The target was a TPR repeat family protein from Orientia tsutsugamushi. Its site lay across several helices, where aromatic and aliphatic side chains mixed with polar and charged ones.

Target sequence: MNKGIALRELGQYQKAIEIFDTAIRYEPDFAKAYYAKGISLYELGQYQEAIKNFDIAIKYQPDFAEAYVNKGMALKALGQHQKAIEIFDTAIRYEPIWQKLIILKDFLYTN

Starting design, a 74-residue minibinder: SVKEFIEALLDFLIEASADNKEDQNFYISQKKALLNDAESQKKILKEIRQALEDAGGQSIMIYEVIDEFEELLQ

Predicted complex (target, then binder):
Amino acid sequence: MNKGIALRELGQYQKAIEIFDTAIRYEPDFAKAYYAKGISLYELGQYQEAIKNFDIAIKYQPDFAEAYVNKGMALKALGQHQKAIEIFDTAIRYEPIWQKLIILKDFLYTN
Amino acid sequence: SVKEFIEALLDFLIEASADNKEDQNFYISQKKALLNDAESQKKILKEIRQALEDAGGQSIMIYEVIDEFEELLQ
Repeated sequence: MNKGIALRELGQYQKAIEIFDTAIRYEPDFAKAYYAKGISLYELGQYQEAIKNFDIAIKYQPDFAEAYVNKGMALKALGQHQKAIEIFDTAIRYEPIWQKLIILKDFLYTN
Repeated sequence: SVKEFIEALLDFLIEASADNKEDQNFYISQKKALLNDAESQKKILKEIRQALEDAGGQSIMIYEVIDEFEELLQ
């Protein structure tokens, strides 16, 4: 595996975070900016910081089902499986279509 | 089967694209083109990934599912 490719991708995510921080400065209640920042932090392996940003996105848009889904993914990565299940259940309550994908992902994990 | 897994993903994407008929029709056409062979399946996964990037939508779970399907076809 080429470690240089992984390091280049890390540089991309850091730059993306700077762009989203700029957007947040100009519009501090822009839920999508916090959500996008959370995705970049997740890709960097910074799962706790990703969760903080997904929580802020949820604060400004409480029915943002995708933010709950991605928070659940970060909780799983931290080994907090029970909390992840609870957050996935919340996402499913807002947008039931996510249940199909969550079940599919769980099946693939066990195979 | 991997075909059934890709069908499940496409069903999800069709429903998730209800607000955009163009995207919805694209995923429907991919479902119709899906066959049992690995080359058809790899091509469809590549097309799905490209369509997601073009739409600007981002879901960690969807991309991880695609990655897992691609690994199964290796």

All structures and binding changes here were predicted by a computational model, not observed. Each round mutated the best design so far, called the template, and was compared with it.

## Round 1: E68D

The predicted effect of E68D on binding was neutral. In the binder's helix 4, E68 had rested against target K105 and L108 and formed a salt bridge with the lysine. The shorter aspartate gave up the packing but kept the bridge, which may have been enough. The template stayed as it was.

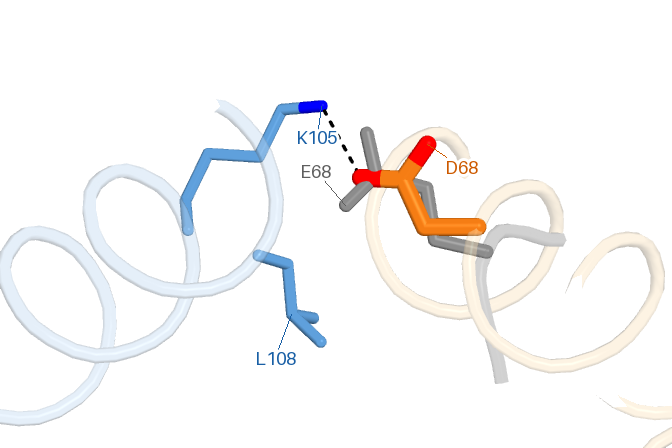
E68D beside target K105 and L108, with the old side chain in gray, the new one in orange and target residues in blue. In every panel, a dashed line is a polar contact in that particular model; some don't hold up in repeat predictions, and the text doesn't count them.

## Round 2: A8Q

Variant A8Q behaved in the model as a binder equivalent to the template, and was not kept. Alanine and glutamine both merely grazed target L104 from helix 1, so the longer side chain appeared to add little.

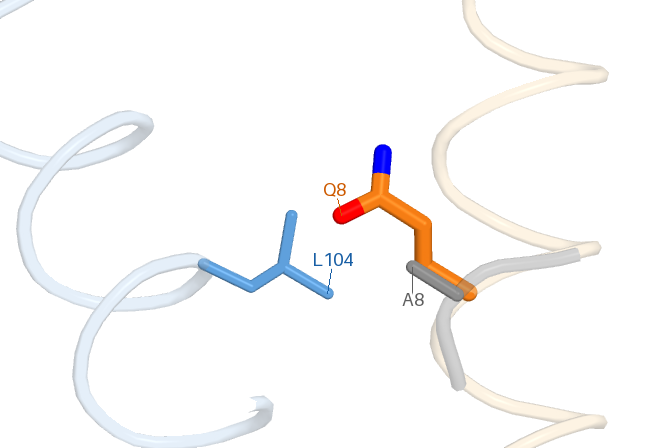
A8Q near target L104.

## Round 3: E68Y and F69W

Predicted affinity following E68Y and F69W turned out far lower, and both were dropped. In helix 4, E68 had paired with target K105, while F69 lay against target L104 and L108. The variant could not be placed reliably on the target. Lost charge or added bulk could have been responsible, but neither mutation was isolated.

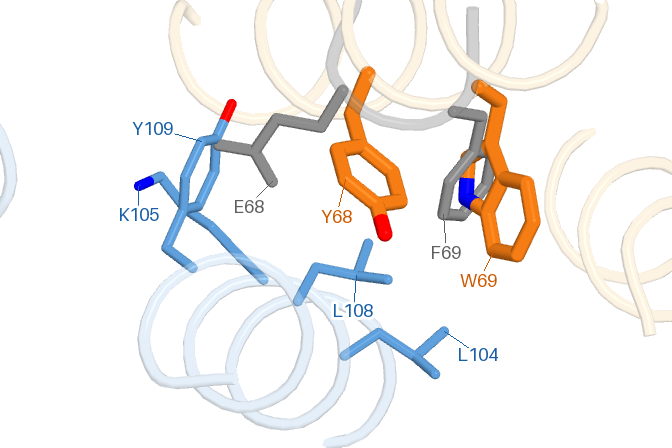
E68Y and F69W with target L104, K105, L108 and Y109.

## Round 4: F69L

The modelled grip of the F69L variant tightened, making it the template. Leucine kept the phenylalanine's contact with target L108 and let go of L104, which binder V65 now reached. A smaller hydrophobic side chain may have let helix 4 settle more comfortably.

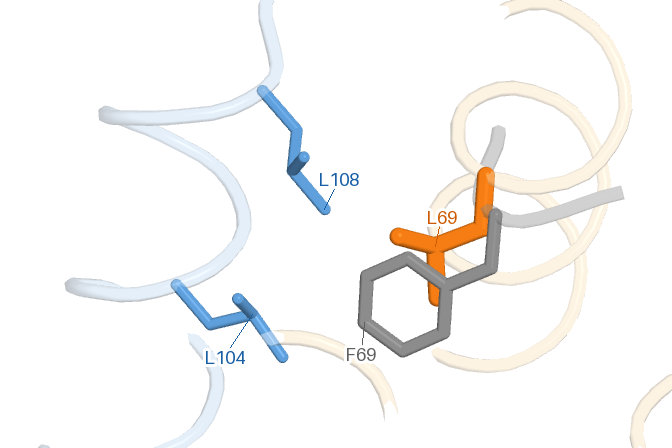
F69L beside target L104 and L108.

## Round 5: Q58W and E64F

The computed effect of Q58W with E64F was negative, so the template stood. In the loop before helix 4, Q58 had made a backbone hydrogen bond to target Y35, whereas tryptophan only brushed the surface. In helix 4, F64 still touched target M73 and K105 but lost the glutamate's hydrogen bond to Y42 and salt bridge to K105. Binder E68 also lost its bridge. These polar losses plausibly hurt, though each mutation's share was unclear.

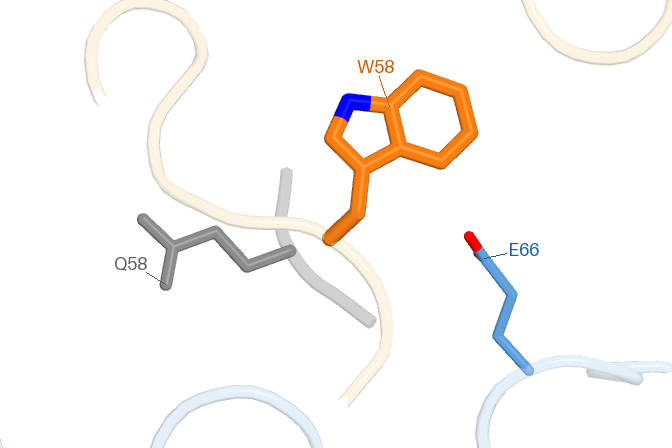
Q58W near target E66.

## Round 6: A8Q and E68D

The variant combining A8Q and E68D behaved as an improved binder in the model and became the template. Q8 touched target L104 more lightly than alanine had, while D68 retained the salt bridge to target K105 and contact with L108. Binder Q58 and V65 gained packing against target Y35 and L101, respectively. Each mutation had been neutral before F69L, so the gain may have depended on their pairing or on the new background.

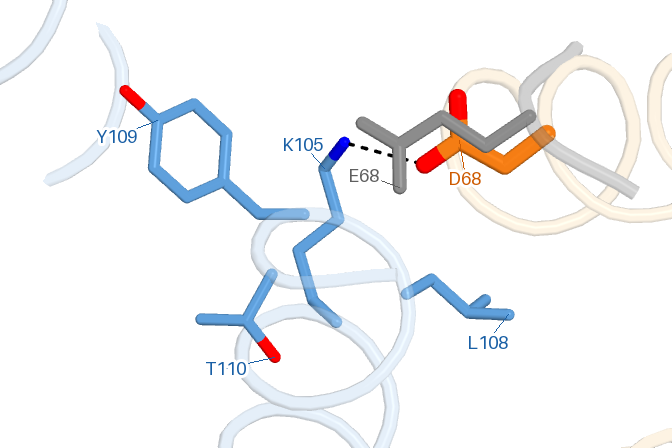
E68D with target K105, L108, Y109 and T110.

## Round 7: M61K

Expected affinity after M61K was far lower, and methionine stayed. From helix 4, it had nestled among target V69, M73, F88, L101, I102 and K105. No dependable bound structure emerged with lysine, probably because burying a charge in this largely hydrophobic pocket was costly.

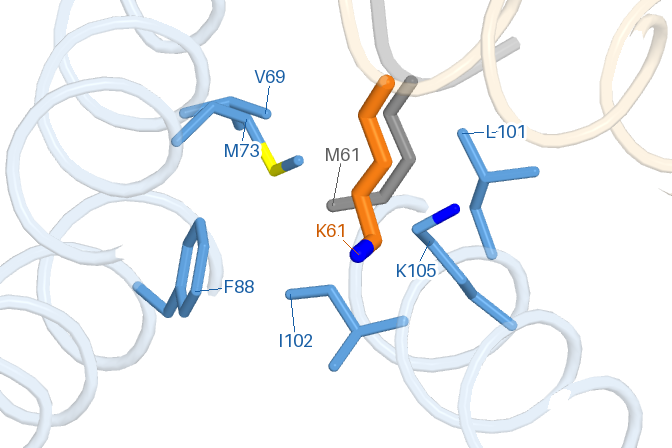
M61K among target V69, M73, F88, L101, I102 and K105.

## Round 8: Q58E

With Q58E, the predicted grip neither tightened nor loosened, and the template was unchanged. Glutamate kept the loop's backbone hydrogen bond to target Y35, added another to N70 and formed a salt bridge with target R8, while losing contact with I39. The cost of drawing a charge away from water may have offset the new bonds.

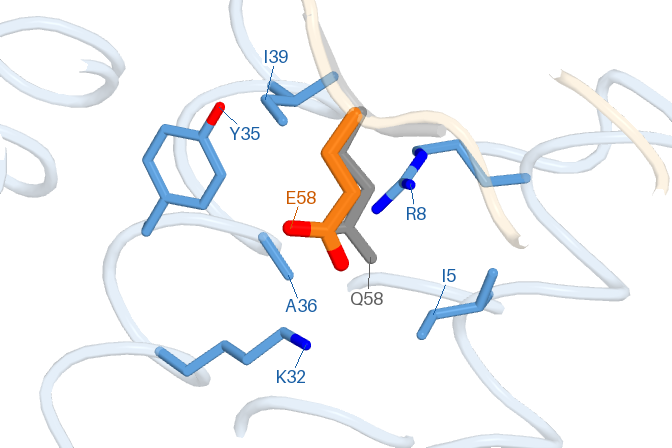
Q58E with target residues including R8, Y35 and I39.

## Round 9: L72Y

L72Y had a negative effect on computed binding and was set aside. Near the end of helix 4, leucine had scarcely reached target L108. Tyrosine leaned on it and hydrogen-bonded to the backbone of target L108 and N111. Contacts also appeared elsewhere, so the interface did not explain the decline.

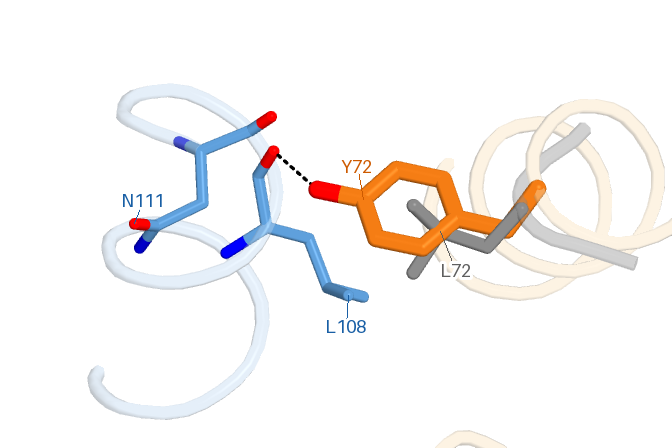
L72Y beside target L108 and N111.

## Round 10: F5I

F5I behaved as a compromised binder in the prediction and was not retained. Like phenylalanine, isoleucine met target L104 and L108 from helix 1, and it also reached F107. However, binder V65 lost touch with target L101 and L104, suggesting that the branched side chain disturbed neighbouring packing.

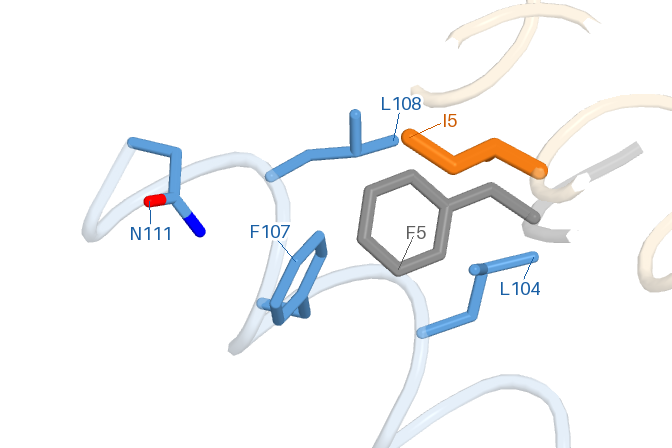
F5I with target L104, F107, L108 and N111.

## Round 11: S59H

Predicted affinity following S59H came out higher, and the mutation was carried forward. The loop serine had only skimmed target Y35, N70 and W98, whereas histidine hydrogen-bonded to target E66. Its longer reach may have outweighed the loss of binder Q58's packing against target Y35 and binder I60's backbone hydrogen bond to target N70.

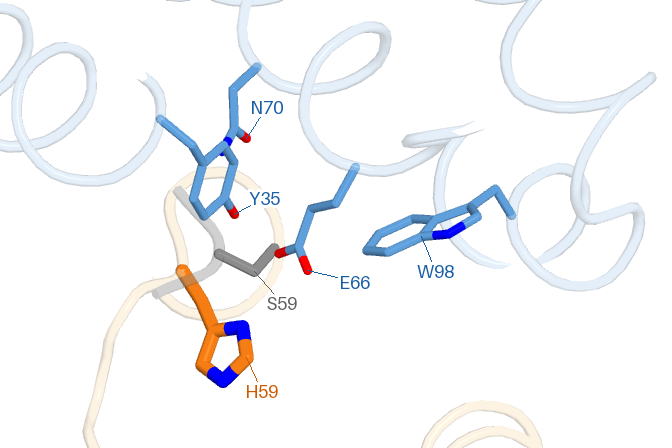
S59H among target Y35, E66, N70 and W98.

## Round 12: E15S

The modelled grip of E15S was about the same, so the template kept its glutamate. Serine preserved helix 1's contact with target I97 but lost the salt bridge to K100. That bridge apparently contributed little, as is common for charge pairs exposed to water.

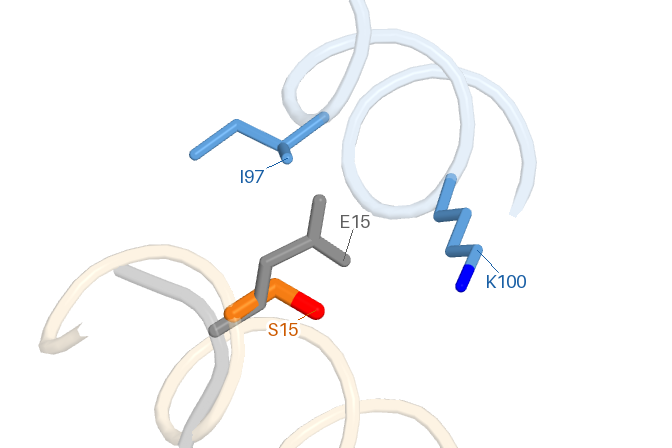
E15S beside target I97 and K100.

## Round 13: G57V

The effect of G57V on predicted binding was positive, and it joined the template. Neither residue made lasting contact with the target from this loop position. Elsewhere, binder Q8 and F12 gained packing against target L104 and K100, respectively, and binder H59 traded its hydrogen bond to target E66 for packing. Valine, being less flexible than glycine, may have helped indirectly by shaping the loop.

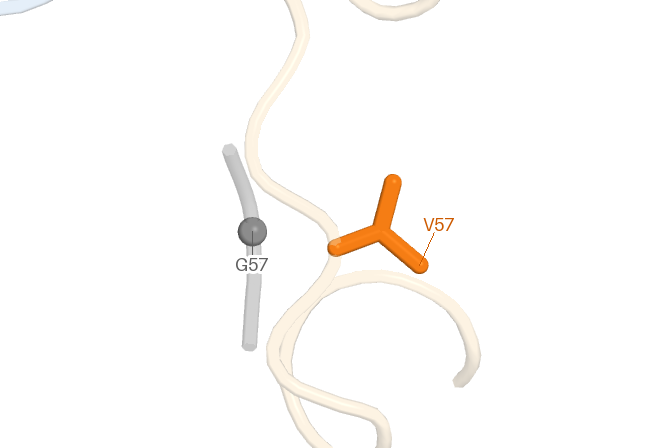
G57V, with no target residue close enough to be drawn.

## Round 14: I60Y

Variant I60Y was modelled as a severely compromised binder and was discarded. In helix 4, isoleucine had fitted among target I39, Y42, F54, N70 and M73, with a backbone hydrogen bond to N70. The tyrosine variant's placement was uncertain, but its large, polar-tipped ring probably did not fit this pocket.

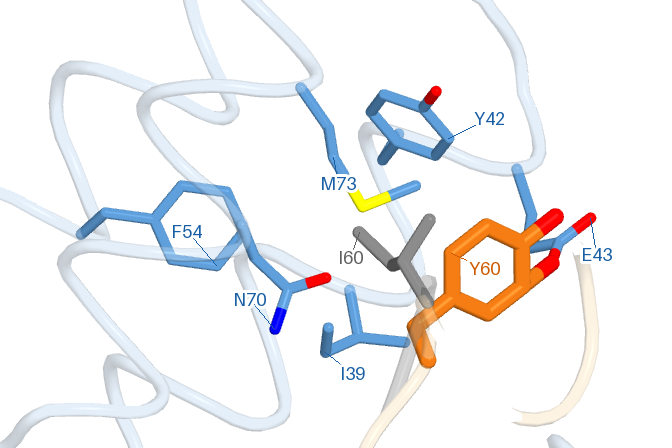
I60Y among target I39, Y42, E43, F54, N70 and M73.

## Round 15: D68W

Computed affinity after D68W fell sharply, leaving the template in place. Tryptophan lay against target K105, L108 and Y109 but could not replace the aspartate's salt bridge to K105, and some packing elsewhere was lost. Together with the earlier variants here, this suggested that an acid suited position 68 better than an aromatic ring.

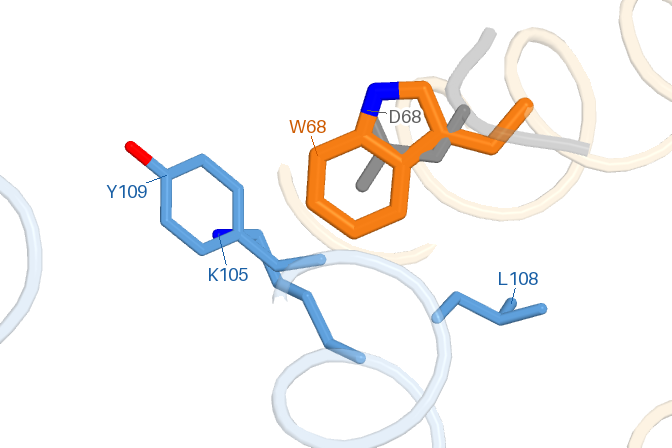
D68W beside target K105, L108 and Y109.

## Round 16: V65D

The predicted grip of V65D loosened greatly, so valine remained. It had sat in helix 4 against target L104, K105 and L108, and the model found no convincing arrangement for its replacement. Despite the nearby lysine, a carboxylate was probably a poor partner for the leucines.

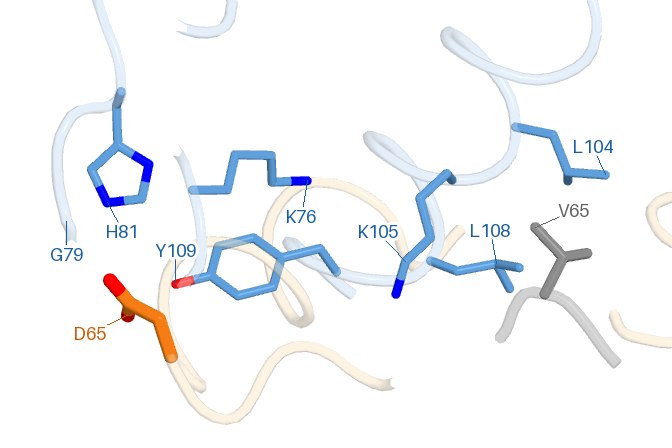
V65D laid onto the earlier design's pose, with target residues including L104, K105 and L108.

## Round 17: F12L

F12L had a strongly negative effect on predicted binding and was rejected. From helix 1, phenylalanine had spanned target I97, W98, K100 and L101. Leucine reached only K100 and L101, and binder Q8, H59 and M61 lost interactions too. The broad aromatic ring seemed important for covering this patch.

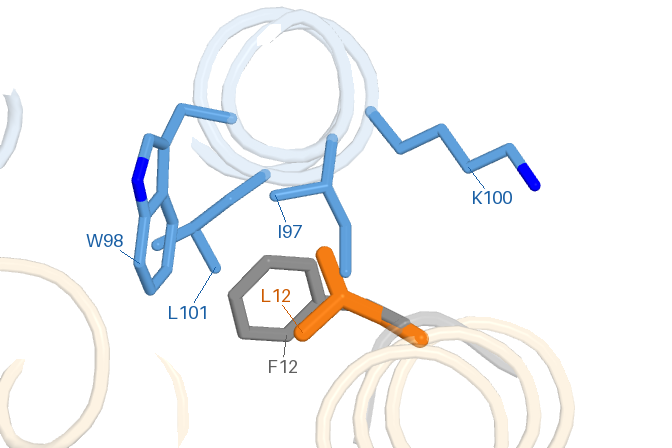
F12L with target I97, W98, K100 and L101.

## The resulting design

The best design was the template from round 13, carrying A8Q, G57V, S59H, E68D and F69L. It was predicted to bind far better than the start, with a confidently modelled interface.

Final sequence: SVKEFIEQLLDFLIEASADNKEDQNFYISQKKALLNDAESQKKILKEIRQALEDAGVQHIMIYEVIDDLEELLQ

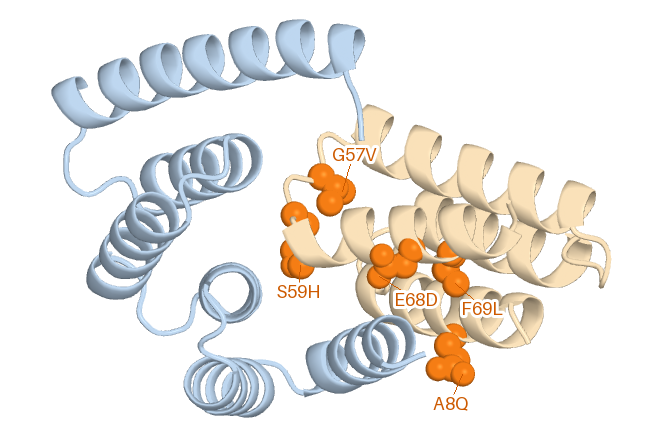
The whole final complex, with the target in pale blue, the binder in pale orange and side chains that differ from the start as orange spheres.

## What this target wanted

The predictions favored a hydrophobic core of closely fitting shapes. On the binder's helix 4, that meant branched I60 against target I39, Y42 and F54, flexible M61 in the pocket around target M73 and F88, and compact V65 against target L104 and L108. On helix 1, phenylalanine fared better than the aliphatic replacements tried at positions 5 and 12, especially 12.

Around that core, they favored an acid at binder position 68 facing target K105, probably another at 64, and leucine over phenylalanine at 69. The loop did better with valine at 57 and histidine at 59, while Q8 was part of a gain only alongside D68 and L69. Binder positions 15 and 58 tolerated the polar swaps tried.

The changes to avoid, according to the model, were charges at binder positions 61 or 65, bulky aromatics at 60 or 68 and, less severely, tyrosine at 72 despite its extra contacts.